# Binding the N-terminal domain of a DjlA-type co-chaperone

The binder covered a broad, mostly helical surface of its target, a co-chaperone DjlA N-terminal domain-containing protein from a Patescibacteria bacterium. This surface mixed aromatic and aliphatic side chains with scattered glutamates and lysines, and included a loop. The binder was a 63-residue minibinder that lay against it as one long helix.

Target sequence: MDNKPKSFYNSVIKLLTVFVDLAASDDEAKTKLNNQLQEKFFTNVFSEILSDTQLDQIKKDQIKNLFDQEGEKKIEIEEALETLKKIEEILGEEYLGEKLSKEYSNFVIEIIKTIDSVLEGERKEKFKKWLAQEFS

Starting binder sequence: MDAEELLSAARARLARRFGELWPELMEEYNEERFERYGREAKEAVEDFIDELTGNRRRRRRRR

The predicted pose of the binder on its target:
């Protein structure tokens, strides 16, 4: 399907690909890096939610119960989506959407800063030109 | 046992589970929600890129 409009999300995925390709030398290392980035993303999101002093303590306790019920085993996409849906029901679509979106932007900015810090000269200028074009 | 340490470990455990599925989760979570609730976040990234690249932003209303 090629009818999807250009979106901010697609531009971010391209950026993540650039970062992973720059930082990792083979497919196994790329997979490991992707997993580490995603783990950090969700760790930051849930840490912010549980630390939010404006959030109802009952809701925080419900979220903590979801965390405490789960072991360290891997989960399938359906279970992850069900858990995300339960969190959305507890917190509200607007609240969760805003928190995920905020961390998404912080995450992207951090990646851009990291790439910019390791590139020099012509490569840095090419990266900046690509950024301006891709996120216009 | 420190309650803070227990909470931190629990958060990390759940984040590890979600992290491996992130591309699929974000796609299925519906890009529409991001468009609806993420406008300020999107603008923050765009503003950062404009500043970093020296691209004088197109005219935005200033008050």
């Amino acid at each position: 399907m090629d009818n999807k409009p250009k979106s901010f999300y697609n531009s971010v995925i391209k950026l993540l690909t650039v970062f992973v390709d720059l930082a990792a030398s083979d497919d196994e290392a790329k997979t490991k890096l992707n997993n580490q980035l995603q783990e950090k993303f969700f760790t930051n999101v849930f840490s912010e939610i549980l630390s939010d002093t404006q959030l109802d303590q009952i809701k925080k306790d419900q979220i903590k119960n979801l965390f405490d019920q789960e072991g360290e085993k891997k989960i399938e996409i359906e279970e992850a989506l069900e858990t995300l849906k339960k969190i959305e029901e507890i917190l509200g679509e607007e609240y969760l959407g805003e928190k995920l979106s905020k961390e998404y932007s912080n995450f992207v900015i951090e990646i851009i800063k990291t790439i910019d810090s390791v590139l020099e000269g012509e490569r840095k200028e090419k990266f900046k030109k690509w950024l301006a074009q891709e996120f216009s | 046992m420190d309650a803070e340490e227990l909470l931190s470990a629990a958060r990390a455990r759940l984040a590890r589970r979600f992290g491996e599925l992130w591309p699929e989760l974000m796609e299925e979570y519906n890009e529409e929600r991001f468009e609806r609730y993420g406008r300020e976040a999107k603008e923050a990234v765009e503003d950062f890129i404009d500043e970093l690249t020296g691209n004088r932003r197109r005219r935005r209303r200033r008050r």

All structures and binding changes described here came from computer prediction, not from experiments. Each mutant carried one substitution and was compared with the baseline, meaning the best design up to that point.

## 1. F34L

Taken alone, F34L was predicted to tighten binding. The binder's Phe34 had rested on the target's Phe8, Ser101 and Tyr104. Leucine kept the serine and tyrosine and exchanged Phe8 for Tyr9, suggesting that a smaller hydrophobic side chain fitted more easily among these rings. This mutant became the baseline.

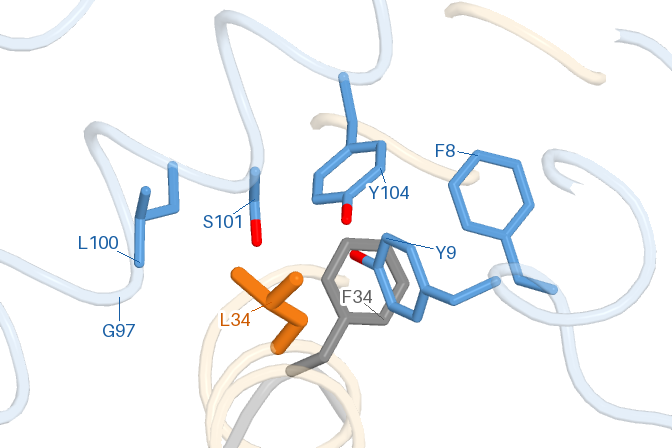
F34L, with the old side chain gray, the new one orange and target residues, including Phe8, Tyr9, Ser101 and Tyr104, blue. The close-ups each come from a single predicted structure, whose polar contacts are dashed; the text follows the consensus of the predictions, so the two can differ.

## 2. R11Y

R11Y was judged about equal to the baseline in predicted binding. Arginine had lain against the target's Leu50 and Phe67. Tyrosine packed on Phe46, Leu50, Ile63 and Lys64 and hydrogen-bonded to the Lys60 backbone. Binder contacts with the target's loop were lost, perhaps cancelling the gain, and the baseline stayed.

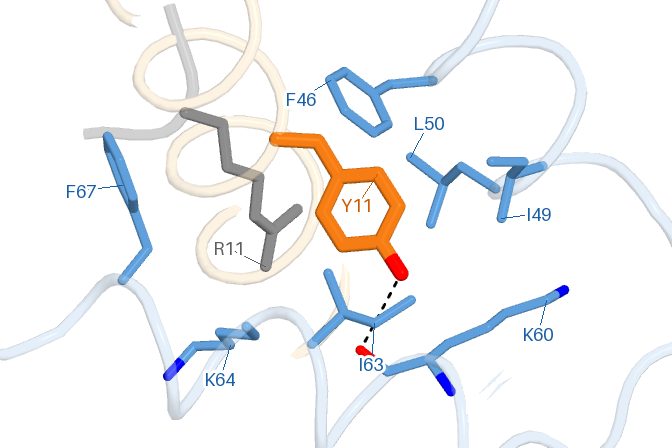
R11Y beside the target's Phe46, Leu50, Lys60, Ile63 and Lys64.

## 3. L14A

L14A yielded a binder expected to grip less firmly. Leucine had touched the target's Phe46, Phe67 and Glu70, whereas alanine reached only the phenylalanines. A methyl group probably filled too little of this aromatic patch, and the binder's neighbouring Arg13 also lost its bonds to the loop.

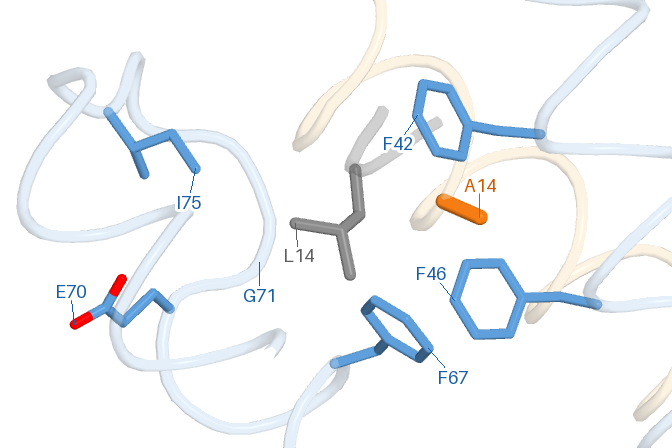
L14A with the target's Phe46, Phe67 and Glu70.

## 4. S8P

On its own, S8P was predicted to weaken binding. Neither serine nor proline made lasting contact with the target, but the binder's Arg16 lost its salt bridge to the target's Glu39. Proline cannot donate a backbone hydrogen bond, so it may have disturbed the helix.

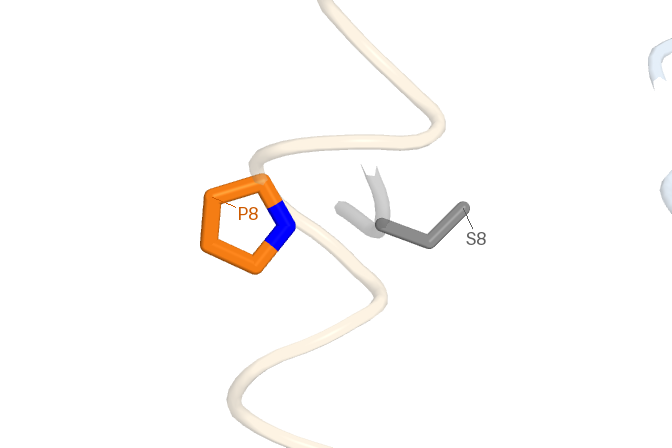
S8P, with the old binder overlaid on the new pose and no target residue near enough to draw.

## 5. Y29R

When Y29R was set against the baseline, its predicted binding was far worse. Tyrosine had packed against the target's Leu81, Leu84, Glu88 and Leu96 and hydrogen-bonded to Glu88. The mutant could not be placed reliably, so its contacts were unknown. Arginine can pair with glutamate, but presumably could not replace a ring among leucines.

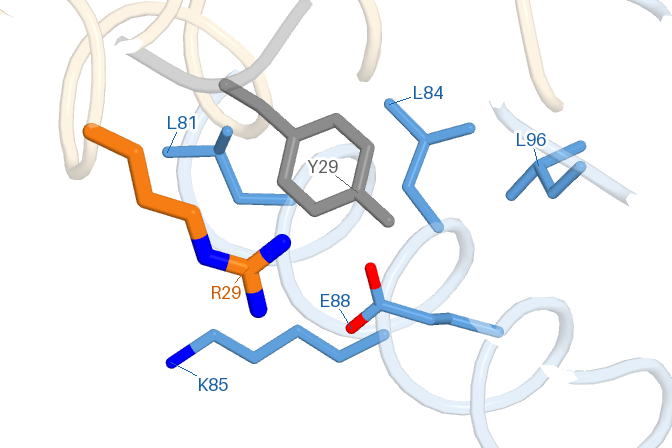
Y29R overlaid on the earlier pose, near the target's Leu81, Leu84, Glu88 and Leu96.

## 6. R16V

R16V gave a binder with a looser modelled grip. Arginine had lain against the target's Glu39 and formed a salt bridge with it, while valine merely grazed Glu72. A short, uncharged side chain probably had little to offer between these acidic residues.

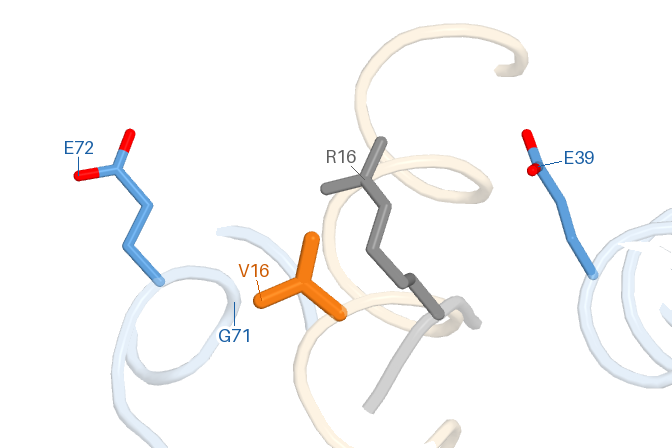
R16V with the target's Glu39, Gly71 and Glu72.

## 7. F18L

By itself, F18L was predicted to strengthen binding. Phenylalanine had contacted the target's Phe42, Phe46, Ile75, Ala80, Thr83 and Leu84, and leucine kept only Phe42, Phe46 and Ala80. However, the binder's Leu7 and Ala10 now reached the target's Phe67, and its Leu14 reached Thr83. Less bulk may have let the helix settle better. The new baseline carried F34L and F18L.

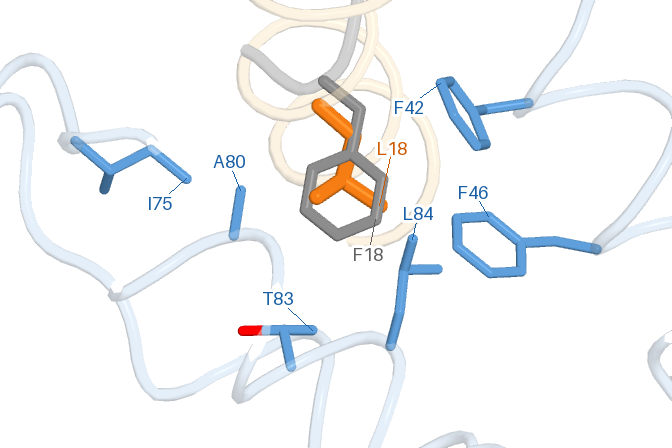
F18L among the target's Phe42, Phe46, Ala80, Thr83 and Leu84.

## 8. W22F

W22F was judged far below the baseline in predicted binding. Tryptophan had spanned the target's Ile13, Gln38, Phe41, Phe42, Tyr104 and Phe107. Phenylalanine retained only Phe41, Tyr104 and Phe107, suggesting that this pocket needed the larger indole to fill it.

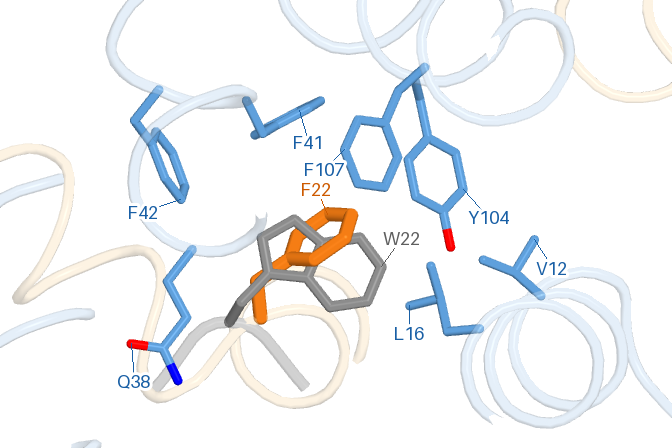
W22F with the target's Gln38, Phe41, Phe42, Tyr104 and Phe107.

## 9. L14I

L14I produced a binder expected to hold far less firmly. Leucine had sat against the target's Phe46, Phe67 and Thr83, and the mutant gave no trustworthy pose. Isoleucine is the same size but branches nearer the backbone. Together with the alanine result, this suggested that the site needed both leucine's bulk and its shape.

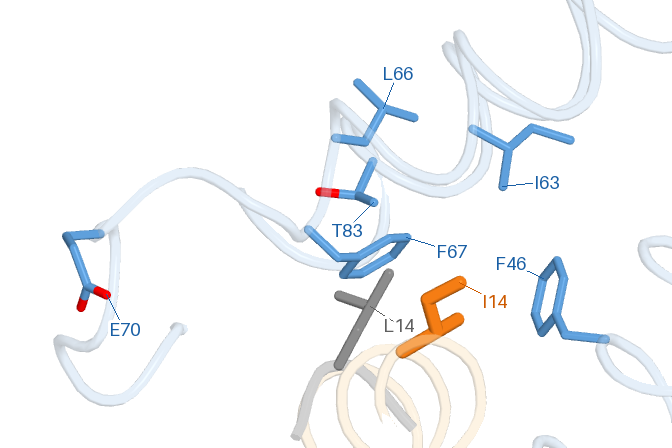
L14I near the target's Phe46, Phe67 and Thr83.

## 10. E31K

Taken alone, E31K was predicted to loosen binding. Glutamate had only brushed the target's Ser7, Phe8 and Tyr9, and lysine found no stable partner. Such light contact did not explain the decline, although the charge reversal may have mattered.

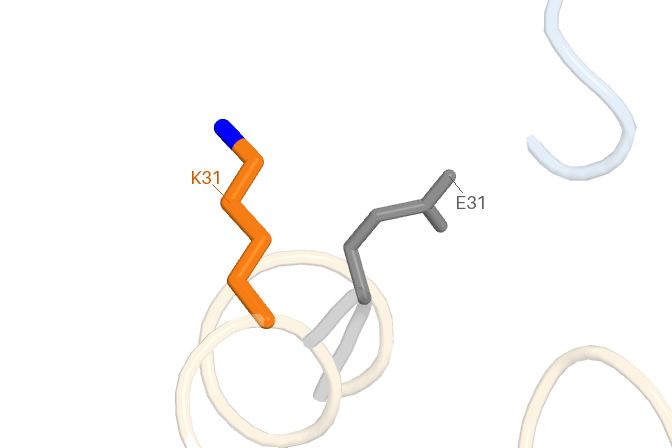
E31K, with the old binder overlaid on the new pose and no target residue within drawing range.

## 11. Y37A

Compared with the baseline, Y37A was judged far worse in modelled binding. Tyrosine had covered the target's Glu93, Glu94 and Gly97. Alanine kept Gly97 and made a backbone hydrogen bond to Ser101, while the binder's Leu34 lost the target's Phe8 and Ser101. Glycine leaves a flat spot on a helix, which the ring probably covered well.

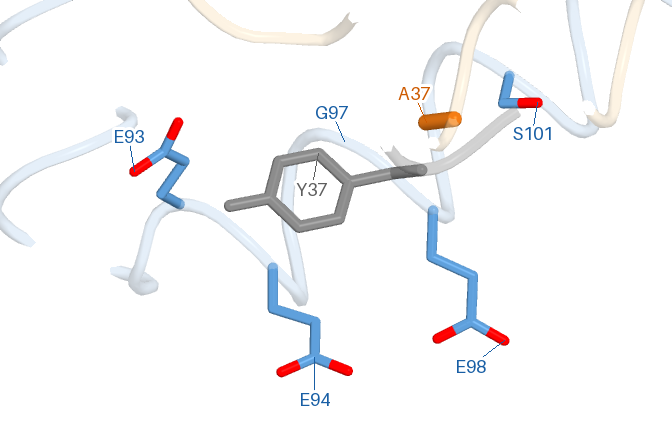
Y37A facing the target's Glu93, Glu94, Gly97 and Ser101.

## 12. E31A

E31A yielded a binder with a weaker predicted grip. Alanine gave up glutamate's faint contact with the target's Ser7, Phe8 and Tyr9, and the binder's Glu27 lost Tyr9. Since a neutral residue also fell short, lysine's positive charge was unlikely to be the whole explanation earlier. Glutamate itself seemed to contribute something.

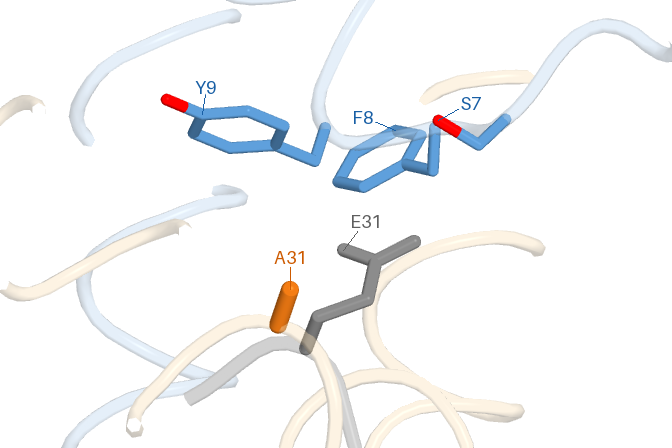
E31A near the target's Ser7, Phe8 and Tyr9.

## 13. L7W

In isolation, L7W was predicted to reduce affinity. Leucine had packed on the target's Lys64 and Phe67, but tryptophan touched only Lys64. The indole may have been too bulky to tuck in beside the phenylalanine.

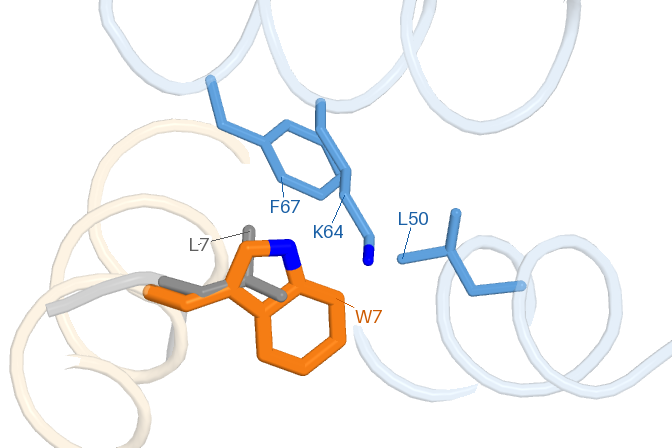
L7W with the target's Leu50, Lys64 and Phe67.

## 14. L25E

L25E was judged roughly equivalent to the baseline in predicted binding and was not kept. Leucine had nestled among the target's Phe42, Ile77, Ala80, Leu81 and Leu84, whereas glutamate touched only Ile77. Its carboxylate may have stayed outside this hydrophobic patch, but the contacts did not explain why so much lost packing went unpenalized.

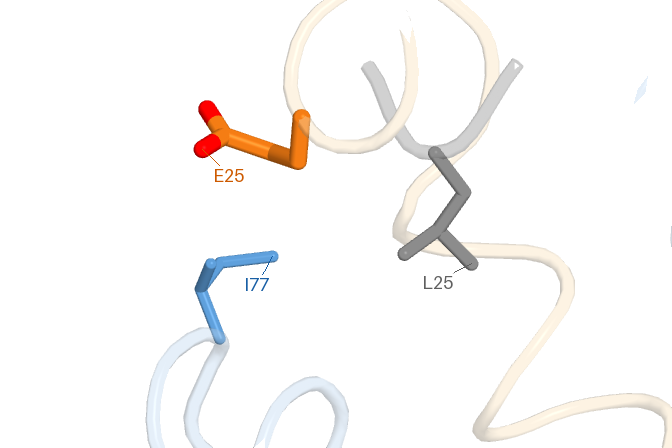
L25E beside the target's Ile77, with the old binder overlaid on the new pose.

## 15. L25F

L25F gave a binder expected to grip far less firmly. Of leucine's partners on the target, phenylalanine kept only Leu81, and the binder's Leu21 lost the target's Ile75 and Glu76. Because flexible glutamate had been tolerated, the likely problem was a rigid ring that crowded the site.

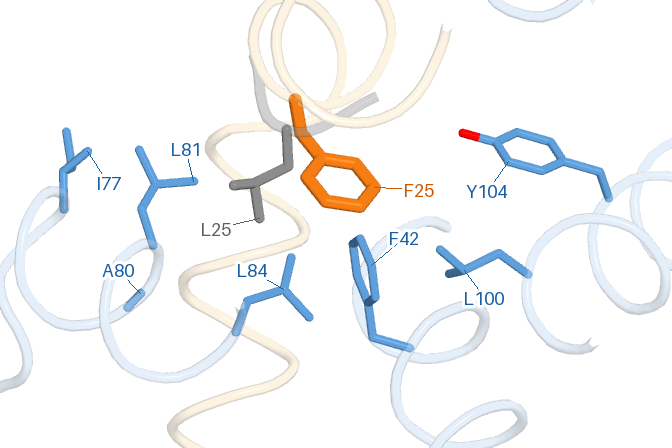
L25F among the target's Phe42, Ile77, Ala80, Leu81 and Leu84.

## 16. A12L

On its own, A12L was predicted to weaken binding. Alanine had skimmed the target's Glu39, and leucine only skimmed Glu39 and Thr43. This polar edge apparently offered nowhere to bury a hydrophobic side chain, though the contacts showed no clear cause for the decline.

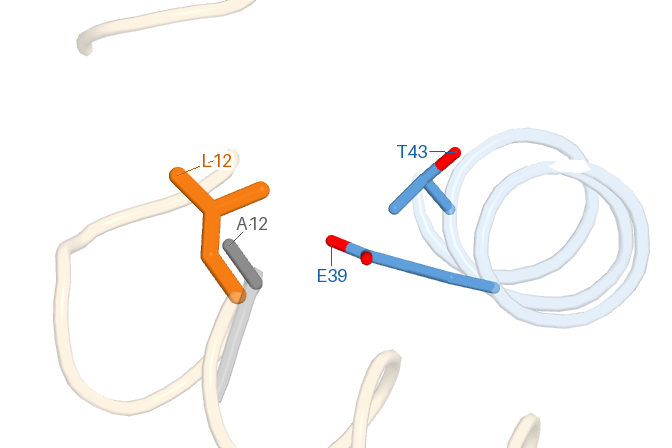
A12L near the target's Glu39 and Thr43.

## 17. L21Q

Set against the baseline, L21Q was judged better in predicted binding. Leucine had rested on the target's Ile75 and Glu76. Glutamine hydrogen-bonded to the Ile75 backbone and packed on Glu76, Ile77 and Ala80. Its amide probably suited the loop's exposed backbone, with which leucine's side chain could not bond. L21Q joined the baseline.

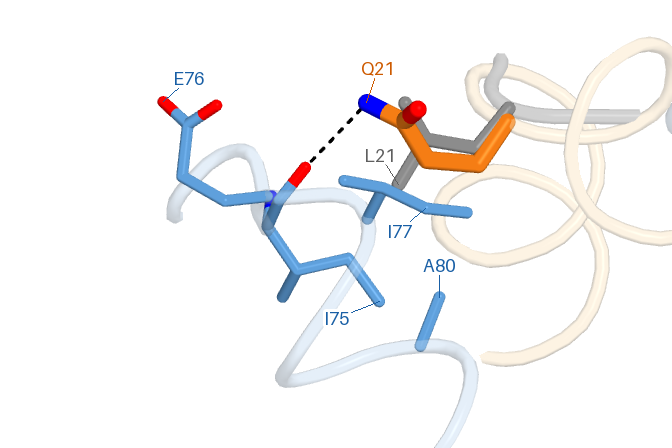
L21Q with the target's Ile75, Glu76, Ile77 and Ala80.

## 18. E31R

E31R yielded a binder with a far weaker predicted grip. Where glutamate had barely reached the target, arginine packed on Tyr9 and hydrogen-bonded to Asn10. Meanwhile, the binder's Trp22 lost the target's Phe42, and its Pro23 lost a backbone hydrogen bond to Tyr9. The new contacts may have displaced more useful ones, but why glutamate outperformed every replacement remained unclear.

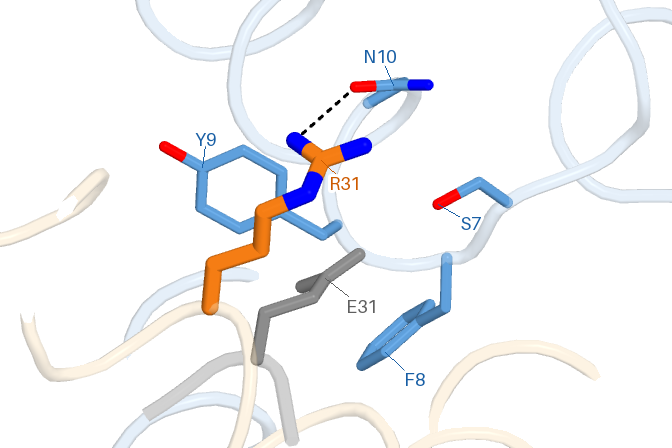
E31R beside the target's Ser7, Phe8, Tyr9 and Asn10.

## The best design

The best design combined F34L, F18L and L21Q. It had a confidently modelled interface and was predicted to bind far better than the starting binder.

Final binder sequence: MDAEELLSAARARLARRLGEQWPELMEEYNEERLERYGREAKEAVEDFIDELTGNRRRRRRRR

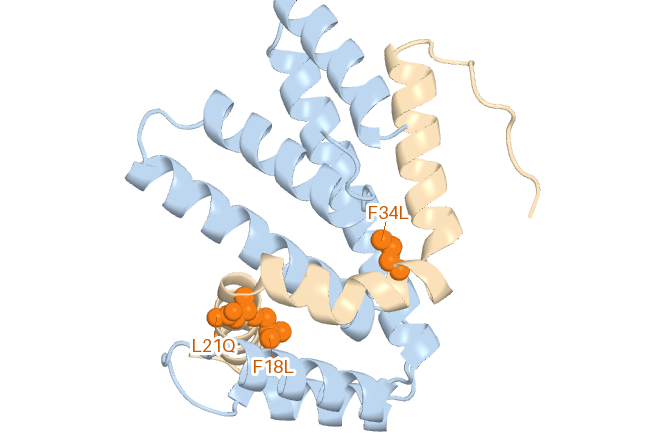
The final complex, with the target pale blue, the binder pale orange and the side chains changed from the start as orange spheres.

## What the predictions favored

The predictions favored large aromatic anchors on the binder: Trp22 in the pocket around the target's Phe41, Tyr104 and Phe107, Tyr29 against its leucines and Glu88, and Tyr37 over its Gly97. Leucine was preferred to the alternatives tried at binder positions 7, 14, 18 and 34, all of which faced target aromatics. Position 25 accepted leucine or glutamate, and position 11 arginine or tyrosine.

At the polar edges, the models favored the binder's Gln21 against the target's loop backbone, Arg16 beside the target's Glu39, a small residue at position 12 and glutamate at 31. The binder's Val45, Phe48 and Ile49 covered further hydrophobic surface but were never varied.

The predictions argued against shrinking or replacing the anchors, putting rings at positions 7, 18, 25 or 34, using isoleucine or alanine at 14, and placing proline at 8. Extra contacts at the substituted position did not reliably improve predicted binding, so the fit of the whole helix appeared to matter more.